# A nanobody interface with a bacterial DUF427 protein

The target was a bacterial protein containing a DUF427 domain.

Target sequence: MTTATWNGTVIAESDDIVTVEGNAYFPRASVREDVLRPSGTHTVCPWKGTASYLSLEVDGQVNTDAAWFYPEPKDAAKEITDRVAFWKGVEVR

Starting nanobody (VHH): QLQLVESGGGLVQAGGSMRLSCAASRNSGNFAMGWHRQAPGKQRELVAKIYDGYTDYADSVKGRFTISRDNTKNTVYLQMNSLKVEDTAVYYCAAYFDPDDPGYWGQGTQVTVSS

Co-folded model of the target and the binder:
């Protein structure tokens, strides 16, 4: 069981984790939708494709672009399609 | 392609200060950026990382080094204070494909701290 916690709150929990380059990628359904906020931020990885970002809001505090996912990854990264990874102080245990 | 060029390295006395700069060849504002270093005989290690105001530091440099960024100049800086001999390394600028995947690297700049 792997959990992602930010600001004292568990925001994702799953036994179904894919690890890529040391990053834990959670199934999208395992992430609490009520804490997710949209972001227009995108970055491009040559082998994974275009990452989309999400912000987190917990107890009125916002963590901008603290989550990312690949909605249309390239072939080499298909296993992480729509899975969500976290950073910026999100603890993954 | 994003090209990164480091500058500002050189020889400095222990206890001294030095500022490194990393110029990006084009707009780098959407990238997480960082500094890594490699001392002789050691593996390359993260020193500092910055994205949209968020910063993260290796424990060994906390309180002594400050990473900052000027998006209008597409430049990232590393201010290094209270330098120690063990800070001697080649320092590399990196831009990240995603927050934990450094994908673009500069050629590095040597920092040598003399006792």
């Amino acid at each position: 069981m792997t959990t992602a916690t930010w600001n004292g709150t568990v925001i994702a929990e799953s036994d179904d984790i894919v690890t890529v380059e040391g990053n834990a990628y959670f199934p999208r359904a395992s992430v609490r939708e009520d804490v997710l906020r949209p972001s227009g931020t995108h970055t491009v990885c040559p082998w994974k494709g275009t990452a989309s970002y999400l912000s987190l809001e917990v107890d009125g505090q916002v963590n901008t672009d603290a989550a990312w996912f690949y909605p249309e990854p390239k072939d080499a990264a298909k296993e992480i399609t729509d899975r969500v990874a976290f950073w910026k102080g999100v603890e993954v245990r | 392609q994003l090209q990164l060029v480091e500058s500002g390295g050189g020889l400095v006395q222990a206890g001294g200060s030095m500022r490194l700069s990393c110029a990006a060849s084009r707009n780098s504002g959407n990238f997480a950026m960082g500094w890594h270093r490699q001392a002789p005989g050691k593996q390359r290690e993260l020193v500092a990382k910055i994205y949209d105001g968020y910063t993260d530091y290796a424990d060994s440099v906390k309180g002594r080094f400050t990473i900052s960024r000027d998006n209008t100049k597409n430049t990232v800086y590393l201010q290094m204070n209270s330098l120690k001999v063990e800070d001697t390394a080649v320092y590399y600028c990196a831009a990240y494909f995603d927050p934990d995947d450094p994908g673009y690297w500069g050629q590095g700049t040597q920092v040598t701290v003399s006792s």

The site on the target combined strands and loops. It included the stretch from T41 to K48, the aromatic residues Y25, Y53, W68, Y70 and W87, and polar residues such as E21, N23 and D65. Numbering runs sequentially along each chain, without an antibody scheme.

Every structure and binding effect described here was predicted by computation, not measured. Each design made substitutions in the running best nanobody, initially the starting sequence.

## The CDR3 acids and CDR1

The first design was D98L/D101N. Both aspartates had formed salt bridges with target K48 near the like charge of target E21, and D98 had also hydrogen-bonded to target Y25 and Y70. Predicted affinity fell sharply, and the nanobody could not be placed reliably. Removing both partners of the lysine was a plausible cause, though the two effects could not be separated.

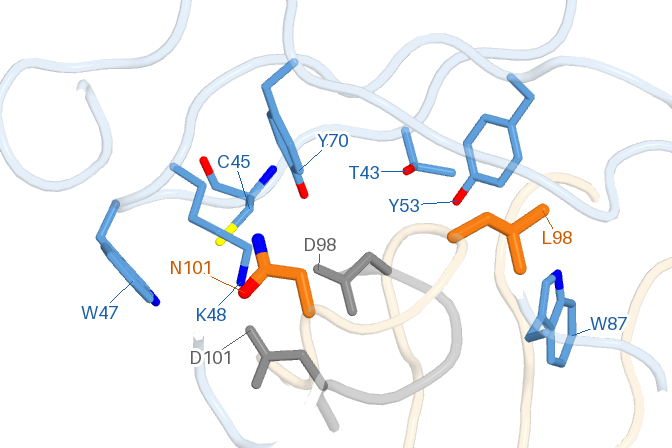
D98L/D101N laid onto the earlier pose, with old side chains in gray, new ones in orange, and target residues including K48 and Y70 in blue. In every panel, a dashed line is a polar contact in that particular model; some don't hold up in repeat predictions, and the text doesn't count them.

F31R replaced a CDR1 phenylalanine that had no consistent contact with the target. This design was a better predicted binder and became the running best. The arginine hydrogen-bonded to the backbone of target V44, suggesting that a long hydrogen-bond donor could use a polar group that the ring could not.

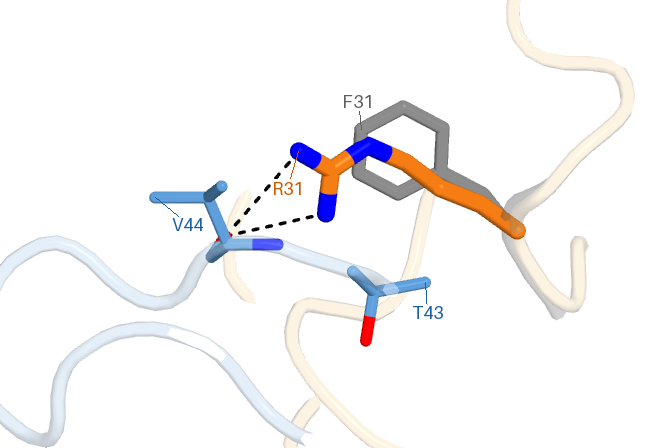
F31R beside target T43 and V44.

D101R reversed the charge of a residue that had touched target E21 and paired with target K48. The substitution was expected to hurt badly, and no dependable binding arrangement emerged. Although a positive charge might seem suited to the glutamate, keeping an acid beside the lysine apparently mattered more.

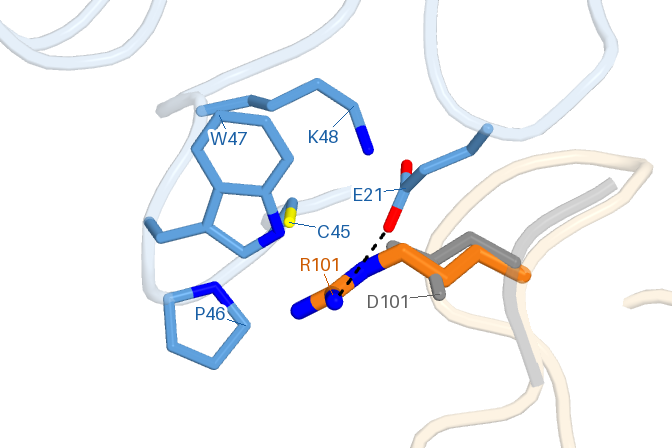
D101R with target E21, W47 and K48.

In A32V/D101E, both side chains grew. The alanine had rested against target W87, while the aspartate had contacted target E21 and K48. Predicted affinity rose, and both substitutions were carried forward.

V32 still met target W87. E101 kept the aspartate's contacts and also touched and hydrogen-bonded to target W47, probably thanks to its extra methylene. Elsewhere, binder Y54 gained packing against target W87 and binder D98 against target Y70, while binder R31 lost its hydrogen bond. Either substitution, or both, could have supplied the benefit.

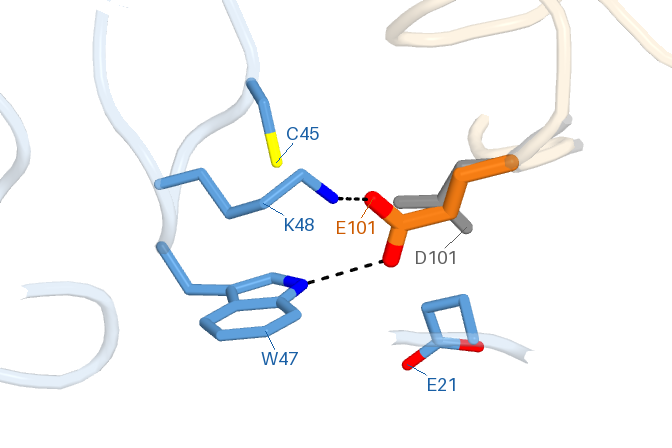
D101E with target E21, W47 and K48.

## CDR3 along the target's T41–K48 stretch

F97K changed a phenylalanine that had lain against target C45 and P46 while its backbone hydrogen-bonded to target T43. The result was a much poorer predicted binder, with no trustworthy placement. Cysteine and proline offer a largely nonpolar surface, which a flexible, charged lysine probably covered less well than a ring.

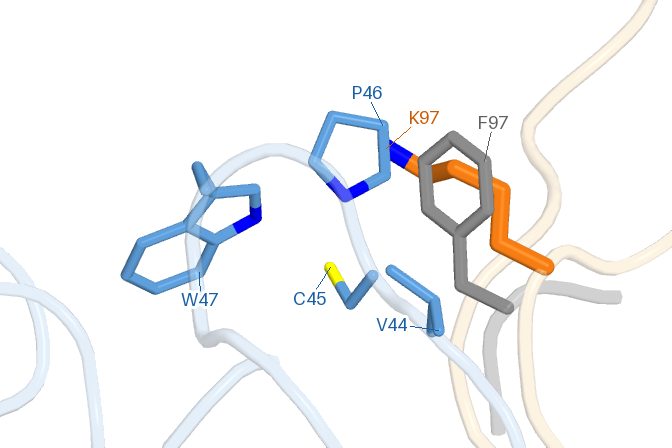
F97K beside target C45 and P46.

N30I/D98I put isoleucine at two polar positions. Binder N30 had hydrogen-bonded to the backbone of target H42. Binder D98 had paired with target K48, touched target W68 and Y70, and hydrogen-bonded to the latter. Predicted affinity dropped steeply, leaving the binding geometry uncertain. Isoleucine side chains can make none of those polar bonds, a likely explanation, but the pair did not reveal each position's share.

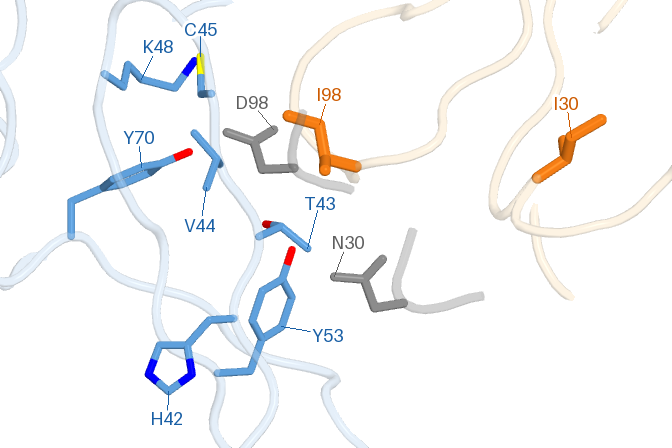
N30I/D98I with target residues including H42, K48 and Y70.

E101M exchanged the glutamate that had contacted target E21, W47 and K48 for a neutral side chain of similar length. It was expected to hurt greatly. Methionine retained only the contact with target E21. Binder D98 also lost its packing against target Y70, and binder Y54 and D100 lost hydrogen bonds to the target's G89 backbone and N23, respectively. Length alone seemed insufficient without a carboxylate to engage the lysine and tryptophan.

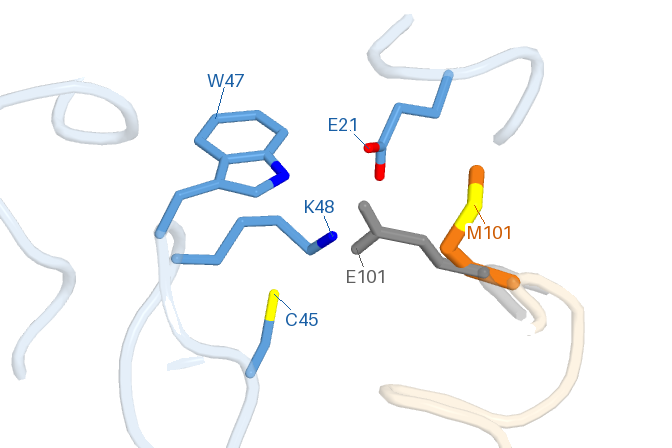
E101M among target E21, C45, W47 and K48.

Next came F97Q/D98S, replacing the ring that had covered target C45 and P46 and the acid that had bonded to target K48 and Y70. This was a far poorer predicted binder whose position on the target remained unresolved. Both new residues can form hydrogen bonds, but presumably that did not make up for the lost nonpolar surface, the lost charge, or both.

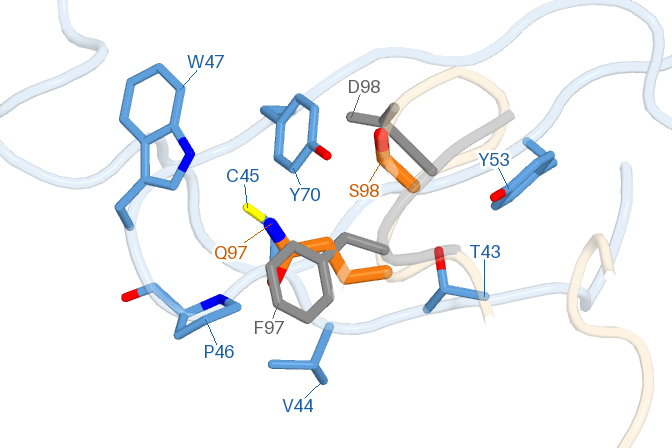
F97Q/D98S laid onto the earlier pose, near target C45, P46 and Y70.

F97N altered only the phenylalanine, with its contacts to target T43, C45 and P46. Predicted affinity fell a long way. Asparagine preserved the backbone hydrogen bond to target T43 and still touched target C45, but no longer reached the proline. Packing also disappeared between binder D98 and target Y70, and between binder E101 and target W47. The ring therefore seemed both to cover the proline and to help seat the surrounding loop.

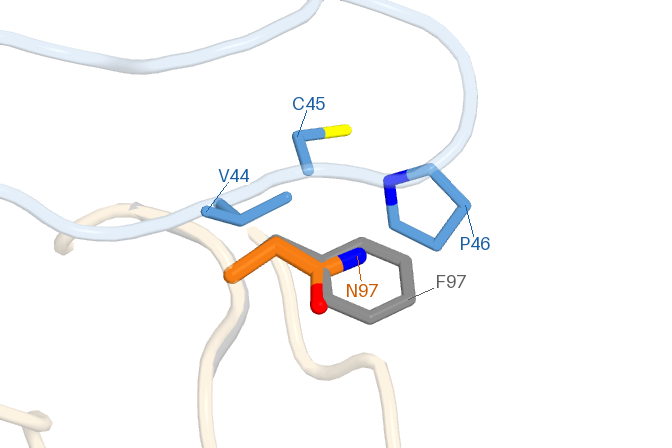
F97N beside target V44, C45 and P46.

## CDR3 against the target's aromatic cluster

P99M replaced a proline that had nestled among target Y53, W68 and W87. The modelled loss of affinity was large, and no reliable complex was obtained. Methionine is also nonpolar, so the proline's compact shape or its restraint on the backbone probably mattered beyond simple hydrophobicity.

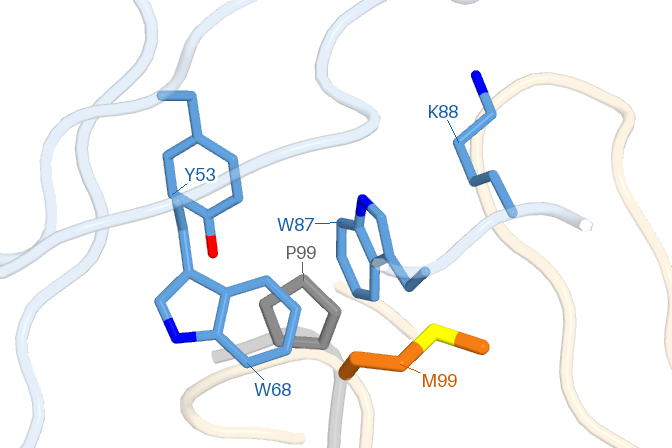
P99M among target Y53, W68 and W87.

D98I was then tried alone, removing the carboxylate that had sat against target W68 and bonded to target K48 and Y70. It gave a much poorer predicted binder that could not be positioned with confidence. This substitution was thus damaging even without N30I, probably because it left charged and polar target groups facing a hydrocarbon.

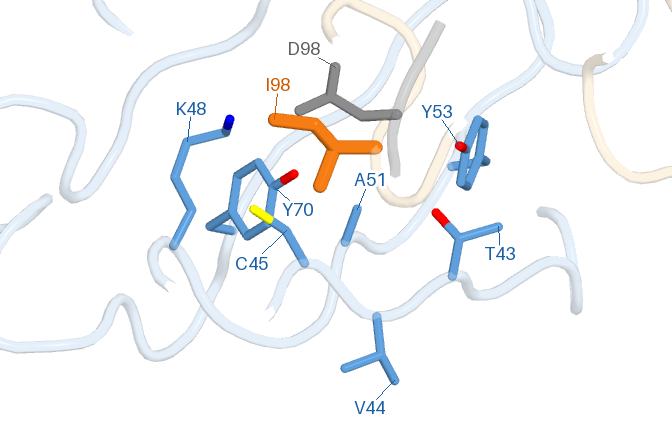
D98I laid onto the earlier pose, with target K48, Y53 and Y70.

D100G removed the side chain of a residue that had touched target N23 and W68 and hydrogen-bonded to the former. Predicted affinity rose substantially, making this the running best. Glycine hydrogen-bonded to target N23 through its backbone. The contacts alone did not explain so large a gain. Glycine may have eased a tight turn after the proline, or avoided the cost of partly burying an acid.

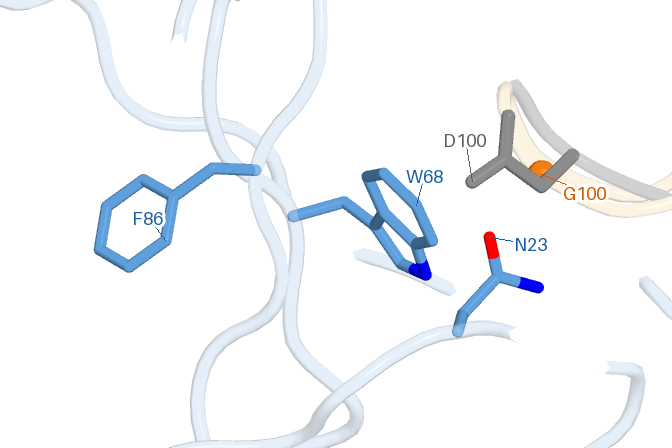
D100G with target N23, W68 and F86.

## CDR3 and the flanking contacts

Y54E/D98W combined substitutions in CDR2 and CDR3. Binder Y54 had leaned on target W87 and K88, and binder D98 had contacted target K48, W68 and Y70. Together the substitutions were expected to hurt severely, and the design had no convincing placement. Any attraction between the new glutamate and target K88 was apparently insufficient. The lost salt bridge, tryptophan's bulk and the missing tyrosine ring could all have contributed.

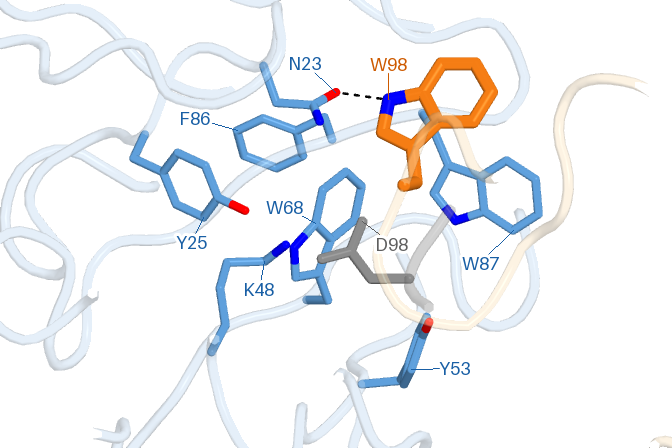
D98W with target residues including K48, Y53 and W68.

R31Y/E101D replaced the arginine, which had regained its bond to the backbone of target V44, and shortened the acid that had bonded to target W47 and K48. Predicted affinity fell. Y31 touched target T43, and D101 kept the salt bridge, but both hydrogen bonds were gone. Binder N30 gained contact with target T41, while binder D98 came near the like charge of target E21. The missing hydrogen bonds offered a likely explanation, though neither substitution was isolated.

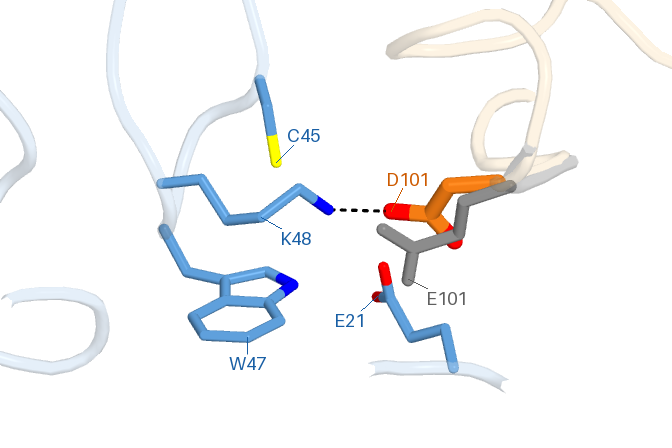
E101D with target E21, W47 and K48.

P99H/Y104R changed the proline held among target Y53, W68 and W87, along with a tyrosine that had only grazed target P46. A far poorer predicted binder resulted, with no well-defined orientation. The P99M result made loss of the proline the likelier cause, but an effect of Y104R could not be excluded.

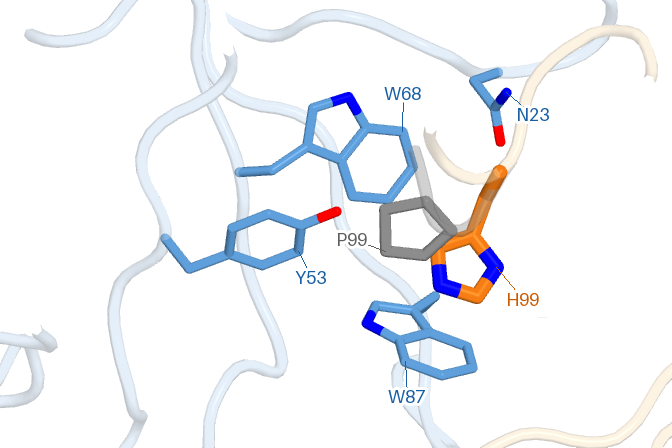
P99H among target N23, Y53, W68 and W87.

G100E added a side chain where the glycine backbone had bonded to target N23. The design was a poorer predicted binder. Glutamate touched target N23, W68 and W87, but the hydrogen bond was lost. As with aspartate here, extra contact apparently failed to repay the cost of accommodating an acid or giving up glycine's flexibility.

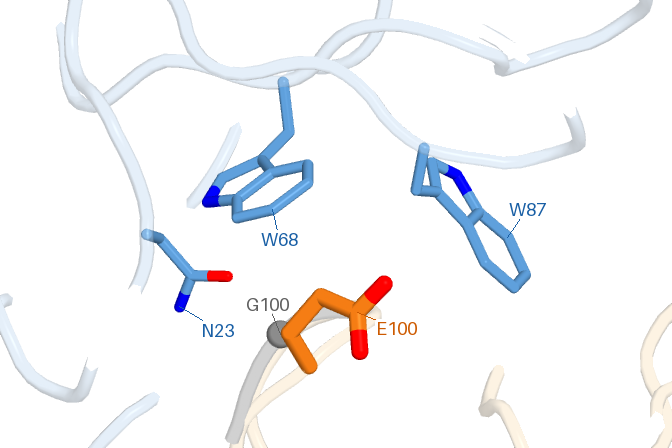
G100E beside target N23, W68 and W87.

## The interface as a whole

The best design overall carried F31R/A32V/D100G/D101E. It was a far better predicted binder than the starting nanobody, and its interface was modelled with confidence.

Final sequence: QLQLVESGGGLVQAGGSMRLSCAASRNSGNRVMGWHRQAPGKQRELVAKIYDGYTDYADSVKGRFTISRDNTKNTVYLQMNSLKVEDTAVYYCAAYFDPGEPGYWGQGTQVTVSS

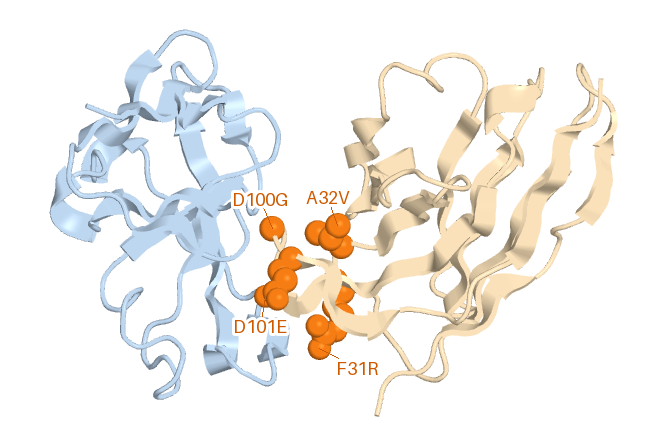
The whole final complex, with the target in pale blue, the binder in pale orange, and side chains that differ from the start as orange spheres.

The predictions favored an interface centered on binder positions 97 to 101. They preferred an aromatic ring at 97 over target C45 and P46, aspartate at 98 to engage target K48 and Y70, and proline at 99 among target Y53, W68 and W87. Glycine suited position 100 better than either acid. At 101, glutamate reached both target W47 and K48, despite the like charge nearby.

Around this core, the predictions favored arginine at binder position 31, within reach of the target backbone. Binder V32, K49, Y51 and Y54 gathered around target W87, with Y51 also hydrogen-bonding to target D65, although their individual contributions were not isolated. The changes to avoid, according to the predictions, were polar or charged replacements for the binder's F97, loss of the acid at 98 or 101, larger residues in place of P99, and an acidic side chain at 100.